Researcher: A phenylalanine sits midway along a strand of our target, a thioesterase domain-containing protein from Rhodobacterales, and an 83-residue minibinder is modelled against it.

The target sequence is: MSDPLPNIPLVTPLNAQQLKTAGVPEGWNFGQADRVRFHELDALNHVNNIVYLRWFEDIRIPYFHAHAITSYDSENDPQVVLATNFARYFKPMFLSETYVIAARAASFRNSSFVLEYGIFVDGELRCGGETVVVTLEHDGKTKRPLSAQVIAALTADGASKAE

The starting binder is: SALDDLLERAIEHTEFTEDEKEEFRDFARFYFAAFVNGDPLFATLRAFIDGYEIYLFFYPGLIQLLLIDPEGEEYRDKAYYPQ

Here is the predicted structure of the unmutated complex.
């Protein structure tokens, strides 16, 4: 029987070639592969709606690290909080399906940016979503402007300034 | 609208300032429009305002709400709307 994602590691950030090999459409440059676990199902044997939001959180951590937004281990790094987390569900997901979750920058403002997500099975979009991410000083209240380095990284990933 | 009526009922269970009420309304309206215009099977919005965690579940003809206050107390509601 064929491996649905041969030579693609699980729970490890994928490069663009690995994403293409996994069938992810062009325009996504960052993602990870994983499998649906038994504990992620609801009583109807579909992935629970809230789990998709947790999957978005799971990909944000390596995304932030890879794009120099924060490593969560320096007092000089910003605090990062969410204003919103939004998911749209196009097809249900089931036990033992292998999926790729991809993330990309969609837009930014002075102290915030929007990440867009796609969850793909065999190249088919099963769930799409976005988060509004706000950067704060360590007081947890004062908005912290995005650095030039962060803006460059988000722009290289496809974001444009929102007005 | 059914969404607006639902939001106003939920707001009565909060200690939101007027600005936070407007933020909640703006998030809900924006993402409900995104749901309707995107034509998915369903959608979920999770928003964070003033220590409250708010879920809106959008379905064809139905909106469900879960509001969790900073102490963990839950308020649940729903609204039906014509497609």
């Amino acid at each position: 029987m064929s491996d649905p994602l041969p030579n693609i590691p699980l729970v490890t950030p994928l490069n663009a070639q690995q994403l293409k090999t996994a069938g992810v459409p062009e325009g996504w440059n960052f993602g990870q592969a994983d499998r649906v676990r038994f504990h992620e199902l609801d009583a109807l044997n579909h992935v629970n709606n809230i789990v998709y939001l947790r999957w978005f959180e799971d990909i944000r951590i390596p995304y932030f690290h890879a794009h120099a937004i924060t490593s969560y281990d320096s007092e000089n790094d910003p605090q990062v909080v969410l204003a919103t987390n939004f998911a749209r569900y196009f097809k249900p997901m089931f036990l033992s399906e292998t999926y790729v979750i991809a993330a990309r920058a969609a837009s930014f403002r002075n102290s915030s940016f929007v990440l867009e997500y796609g969850i793909f099975v065999d190249g088919e979009l099963r769930c799409g979503g976005e988060t509004v991410v706000v950067t704060l000083e360590h007081d947890g209240k004062t908005k912290r402007p995005l650095s030039a380095q962060v803006i460059a990284a988000l722009t290289a990933d496809g974001a444009s300034k929102a007005e | 609208s059914a969404l607006d009526d639902l939001l106003e009922r939920a707001i009565e269970h909060t200690e939101f300032t007027e600005d936070e009420k407007e933020e909640f309304r703006d998030f809900a309206r924006f993402y409900f429009a995104a749901f309707v215009n995107g034509d998915p099977l369903f959608a979920t919005l999770r928003a964070f305002i003033d220590g409250y965690e708010i879920y809106l579940f959008f379905y064809p003809g139905l909106i469900q709400l879960l509001l969790i206050d900073p102490e963990g107390e839950e308020y649940r509601d729903k609204a039906y709307y014509p497609q």

How do they meet?

Modeller: That residue is target Phe86. The binder's first strand pairs with the target's backbone from Ala83 to Tyr89, while its second helix and second strand help cover Phe86. All structures and binding effects here are computed estimates, untested by experiment. Each trial alters the baseline, meaning the best design so far.

Researcher: True or false: changing binder Arg46 to Ser and Phe48 to Ile leaves predicted binding about equal?

Modeller: True, so the baseline stays. Both first-strand positions keep their backbone hydrogen bonds, to target Asn85 and Ala83 respectively. Serine loses arginine's contact with target Leu53, and packing around target Thr84 rearranges, with little apparent net effect.

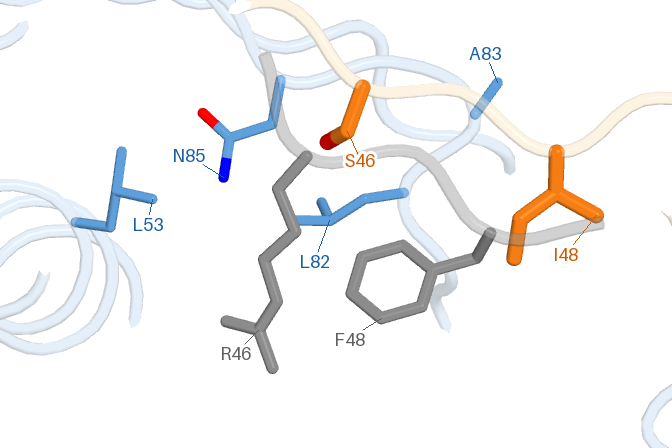
Arg46 to Ser and Phe48 to Ile near target Leu53, Leu82, Ala83 and Asn85, with old side chains gray, new ones orange and target residues blue. Dashes in these pictures mark polar contacts in a single prediction; the description keeps to bonds found in a majority of the models.

Researcher: Would binder Arg46 to Gln alone bind less well?

Modeller: No, it is predicted to bind better, and becomes the baseline. Glutamine keeps the backbone pairing and the contact with target Leu53, adding packing and a hydrogen bond with target Asn85. Neither arginine nor serine makes these additions, which may explain the gain.

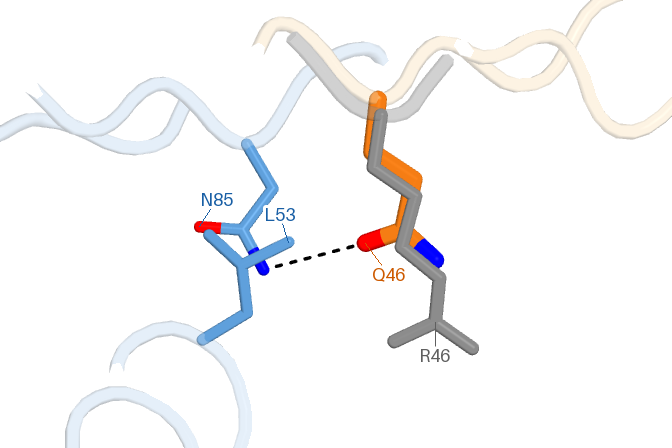
Arg46 to Gln beside target Leu53 and Asn85.

Researcher: Which direction does binding move with binder Tyr31 to Gln and Thr44 to Met?

Modeller: Sharply downward in the prediction. On the second helix, Gln31 still reaches target Phe86 and Glu130 but loses target Thr84. On the first strand, Met44 trades a hydrogen bond and packing with target Tyr89 for contact with target Leu53. Either substitution could be responsible, and neither is kept.

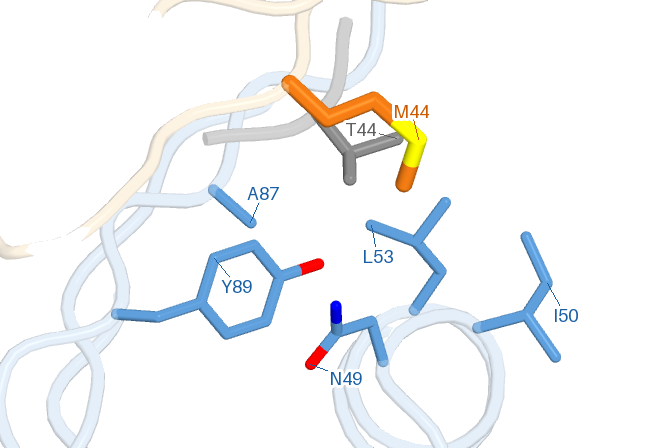
Thr44 to Met among target Asn49, Ile50, Leu53, Ala87 and Tyr89.

Researcher: Would Leu41 to Phe, in the binder's first strand, hurt its grip?

Modeller: No, binding is expected to hold steady, so leucine stays. Leucine rests against target Phe90, and the ring also reaches target Tyr89, Lys91 and Pro92, but that wider coverage brings no clear benefit.

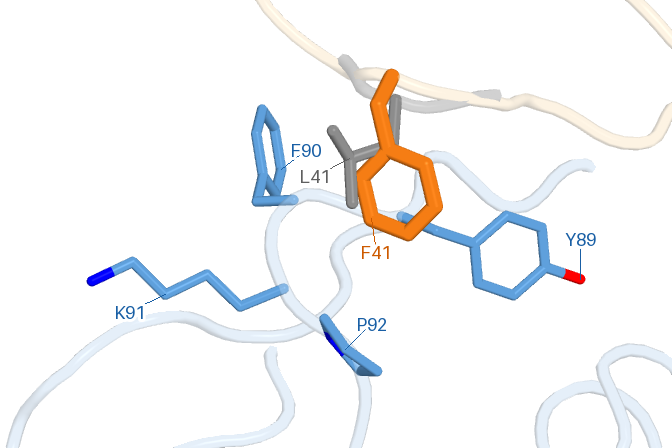
Leu41 to Phe beside target Tyr89, Phe90, Lys91 and Pro92.

Researcher: Suppose I claim that binder Leu45 to Ile with Ala47 to Leu binds about as well as the baseline. True or false?

Modeller: True in the prediction, and neither is carried forward. Position 45 keeps target Phe86 but loses target Thr84, which its strand neighbour Leu47 picks up, perhaps compensating. Binder Phe58 also comes away from Phe86.

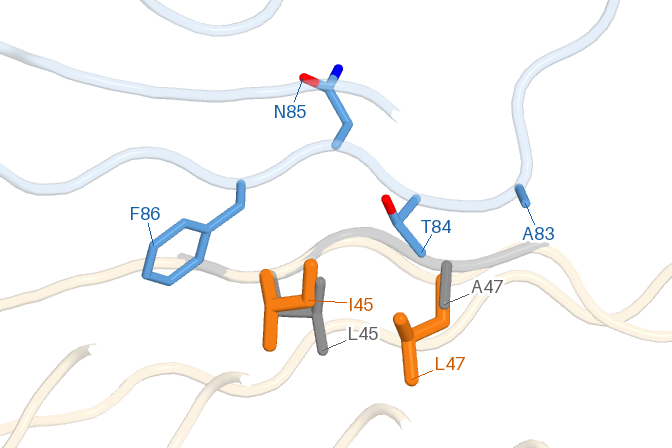
Leu45 to Ile and Ala47 to Leu along target Ala83 to Phe86.

Researcher: Would the binder hold on less well with its Phe42 changed to Ser?

Modeller: No, modelled binding improves, making this the baseline. This first-strand position keeps its backbone bond to target Tyr89 while giving up the ring's packing against target Asn49 and Tyr89. Binder Phe57 gains contact with target Ile50, so removing bulk may let the neighbours settle.

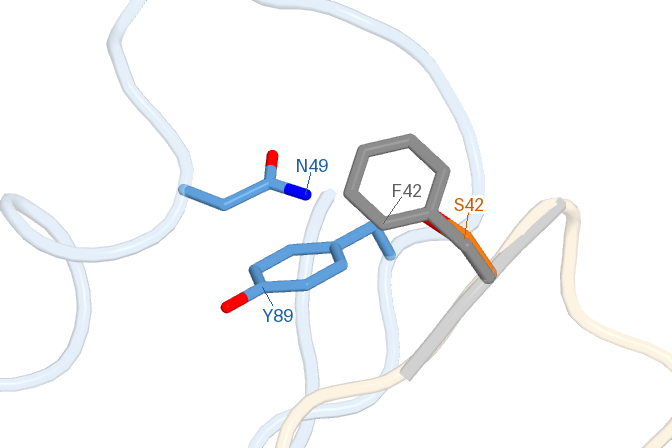
Phe42 to Ser beside target Asn49 and Tyr89.

Researcher: Which way does binding go with binder Tyr31 to His and Gly38 to Trp?

Modeller: The prediction stays flat, and the baseline stands. On the second helix, histidine still lies against target Thr84 and Phe86 but lacks tyrosine's hydrogen bonds to target Thr84 and Glu130. Tryptophan covers target Arg88 and Phe90, which glycine hardly reaches. A gain could be masking a loss.

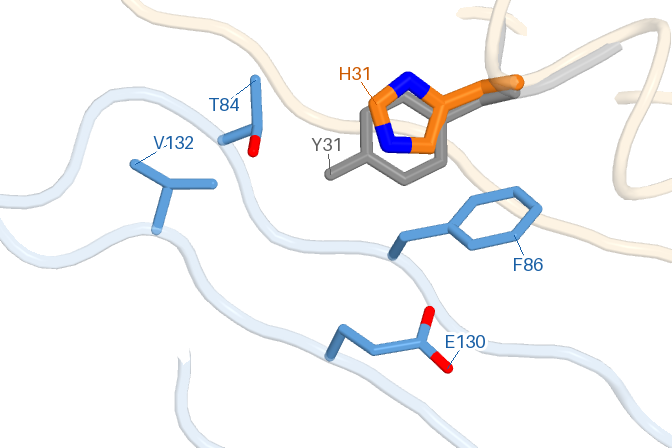
Tyr31 to His near target Thr84, Phe86, Glu130 and Val132.

Researcher: Would binder Leu41 to Ile weaken the hold?

Modeller: No, computed binding is about the same, and leucine remains. Both hydrophobic residues touch target Phe90 and pair with target Tyr89 through the backbone, suggesting that exact shape matters little here.

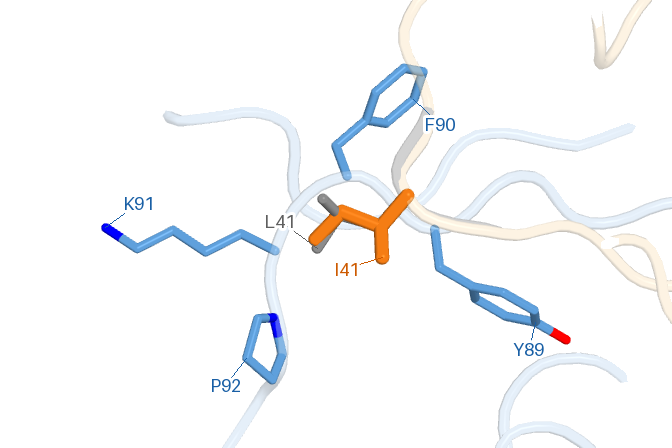
Leu41 to Ile near target Tyr89, Phe90, Lys91 and Pro92.

Researcher: True or false: binder Ala43 to Thr with Tyr55 to Phe roughly matches the baseline?

Modeller: False; predicted binding is far worse, so both are dropped. The binder shifts on the target. First-strand position 43 loses target Phe86 and Arg88, and second-strand position 55 loses target Ile50. Branched threonine may not fit alanine's space, though the missing tyrosine hydroxyl could also contribute.

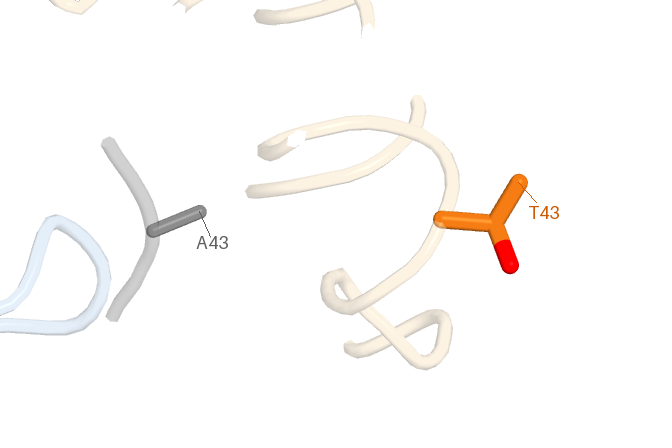
Ala43 to Thr, with the old binder laid onto the new pose.

Researcher: Would binder Ala43 to Ile with Phe58 to Trp bind less well?

Modeller: Yes, far less well by prediction, and neither stays. Ile43 still touches target Phe86 and Arg88, but second-strand Trp58 loses phenylalanine's contact with target Phe86, as does binder Ala34. Binder Tyr31 loses its hydrogen bond to target Thr84. Crowding from either larger side chain is plausible.

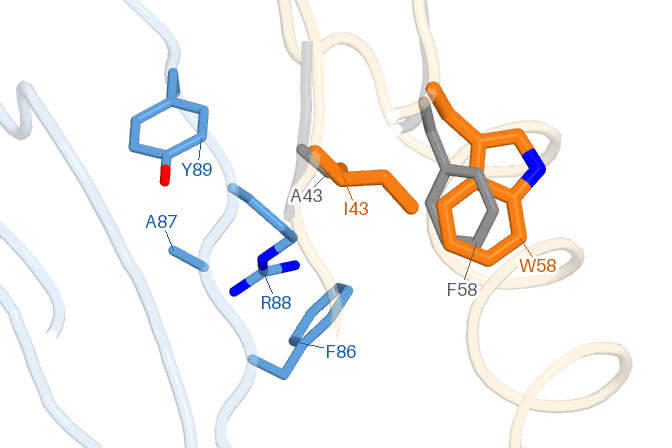
Ala43 to Ile and Phe58 to Trp around target Phe86 to Tyr89.

Researcher: Where does binder Tyr55 to Val take binding?

Modeller: Downward in the prediction, so tyrosine stays. Valine appears too short to reach target Ile50 as tyrosine does. Binder Phe57 and Gln46 also lose their contacts on that target helix, with Ile50 and Leu53 respectively.

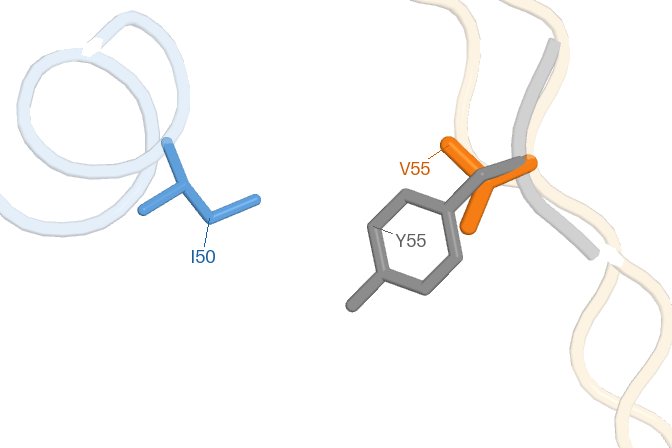
Tyr55 to Val near target Ile50.

Researcher: Would binder Ser42 to Asp hurt the grip?

Modeller: No, it is expected to hold steady, and serine remains. Aspartate keeps the backbone pairing, adds a hydrogen bond to target Asn49 and leans on target Tyr89, without clear benefit. Either small polar residue seems to suit this spot.

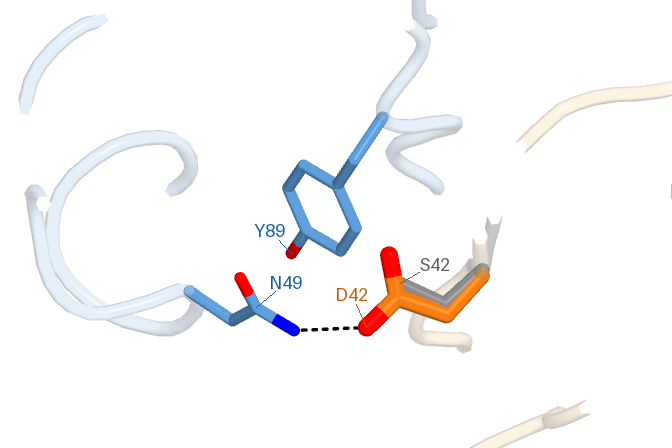
Ser42 to Asp beside target Asn49 and Tyr89.

Researcher: Binder Pro40 to Asp and the baseline bind about equally: true or false?

Modeller: True, as modelled, so proline stays. This loop position still touches target Arg88 and Phe90, and now forms a salt bridge with the arginine. Binder Ala34 and Ala43 lose contact with target Phe86 and Arg88 respectively, possibly offsetting it.

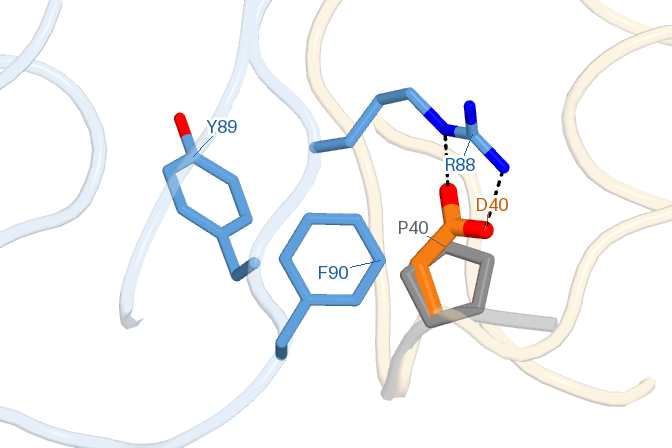
Pro40 to Asp near target Arg88, Tyr89 and Phe90.

Researcher: Would binder Thr44 to Tyr bind less well than the baseline?

Modeller: Yes, the predicted loss is large, and threonine stays. The ring touches target Leu53 and Tyr89, but threonine's hydrogen bond to Tyr89 disappears. Binder Gln46 also loses its side-chain contacts with target Leu53 and Asn85. As with methionine, extra bulk seems to sacrifice a well-placed hydroxyl and disturb a neighbour.

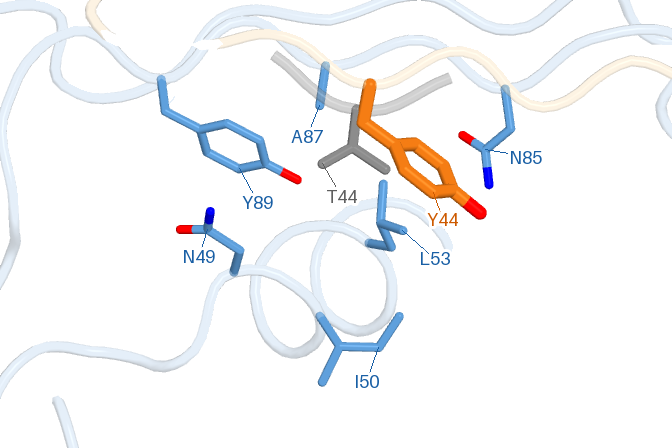
Thr44 to Tyr among target Leu53, Asn85, Ala87 and Tyr89.

Researcher: Which direction does binding move with binder Phe27 to Ser?

Modeller: Nowhere much in the prediction, so the baseline is unchanged. The ring on the second helix rests against target Thr84, which serine only grazes. That contact appears dispensable.

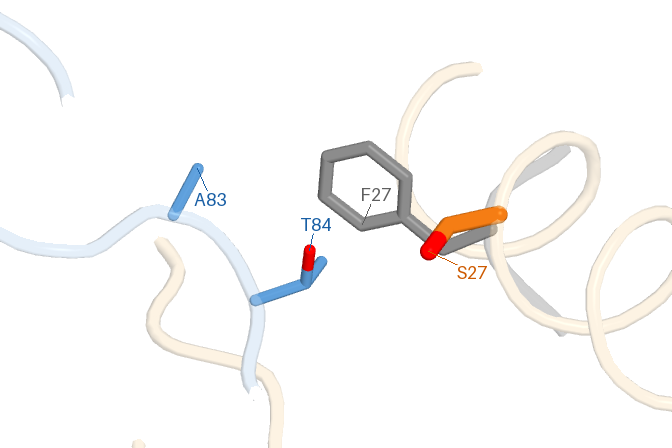
Phe27 to Ser near target Ala83 and Thr84.

Researcher: Would binder Phe30 to Lys with Ala47 to Ile loosen the hold?

Modeller: No, predicted binding improves, and both enter the baseline. On the second helix, positively charged lysine forms a salt bridge with target Glu130, which phenylalanine scarcely meets. Ile47, like alanine, only brushes target Ala83 and Thr84. Binder Phe27 gains target Ala83, while binder Tyr55 and Phe57 leave target Ile50. The charge pairing is a plausible cause, but neither substitution is tried alone.

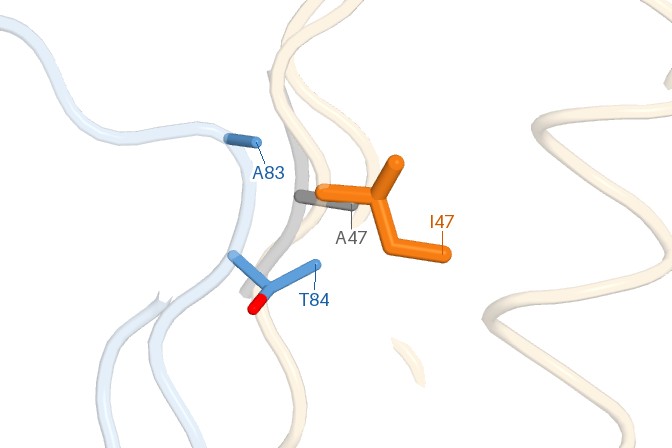
Ala47 to Ile beside target Ala83 and Thr84.

Researcher: Which design is best overall?

Modeller: The one carrying Arg46 to Gln, Phe42 to Ser, Phe30 to Lys and Ala47 to Ile. It is predicted to bind far better than the start, with a confidently modelled interface.

Its sequence is: SALDDLLERAIEHTEFTEDEKEEFRDFARKYFAAFVNGDPLSATLQIFIDGYEIYLFFYPGLIQLLLIDPEGEEYRDKAYYPQ

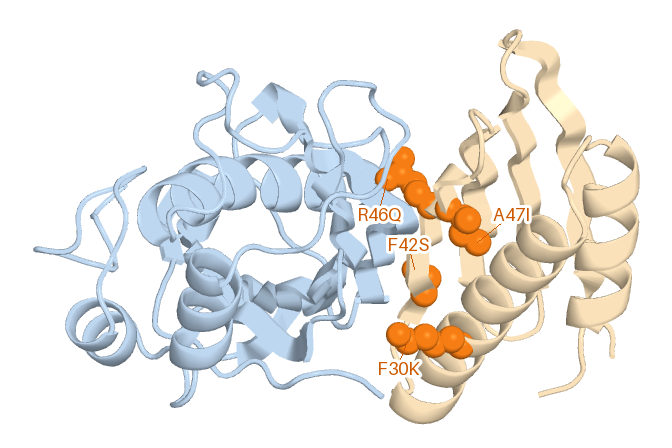
The whole final complex, with the target pale blue, the binder pale orange and side chains that differ from the start as orange spheres.

Researcher: What does this target want from a binder?

Modeller: The predictions favor a strand that pairs with target Ala83, Asn85, Ala87 and Tyr89 through the backbone. Along that binder strand, they favor a small polar residue at 42, threonine at 44 to hydrogen-bond with target Tyr89, and glutamine at 46 for target Asn85. Binder Tyr31, Ala34, Ala43, Leu45 and Phe58 surround target Phe86 with nonpolar surface, while Tyr31 and Lys30 give target Glu130 polar partners, though lysine's benefit is seen only alongside Ile47.

Binder positions 27, 40 and 41 tolerate the substitutions tried, and added contacts alone do not ensure better predicted binding. The predictions disfavor bulk at 44 and shortening Tyr55 to valine. They also caution against enlarging Ala43 or Phe58, although that evidence comes only from paired substitutions.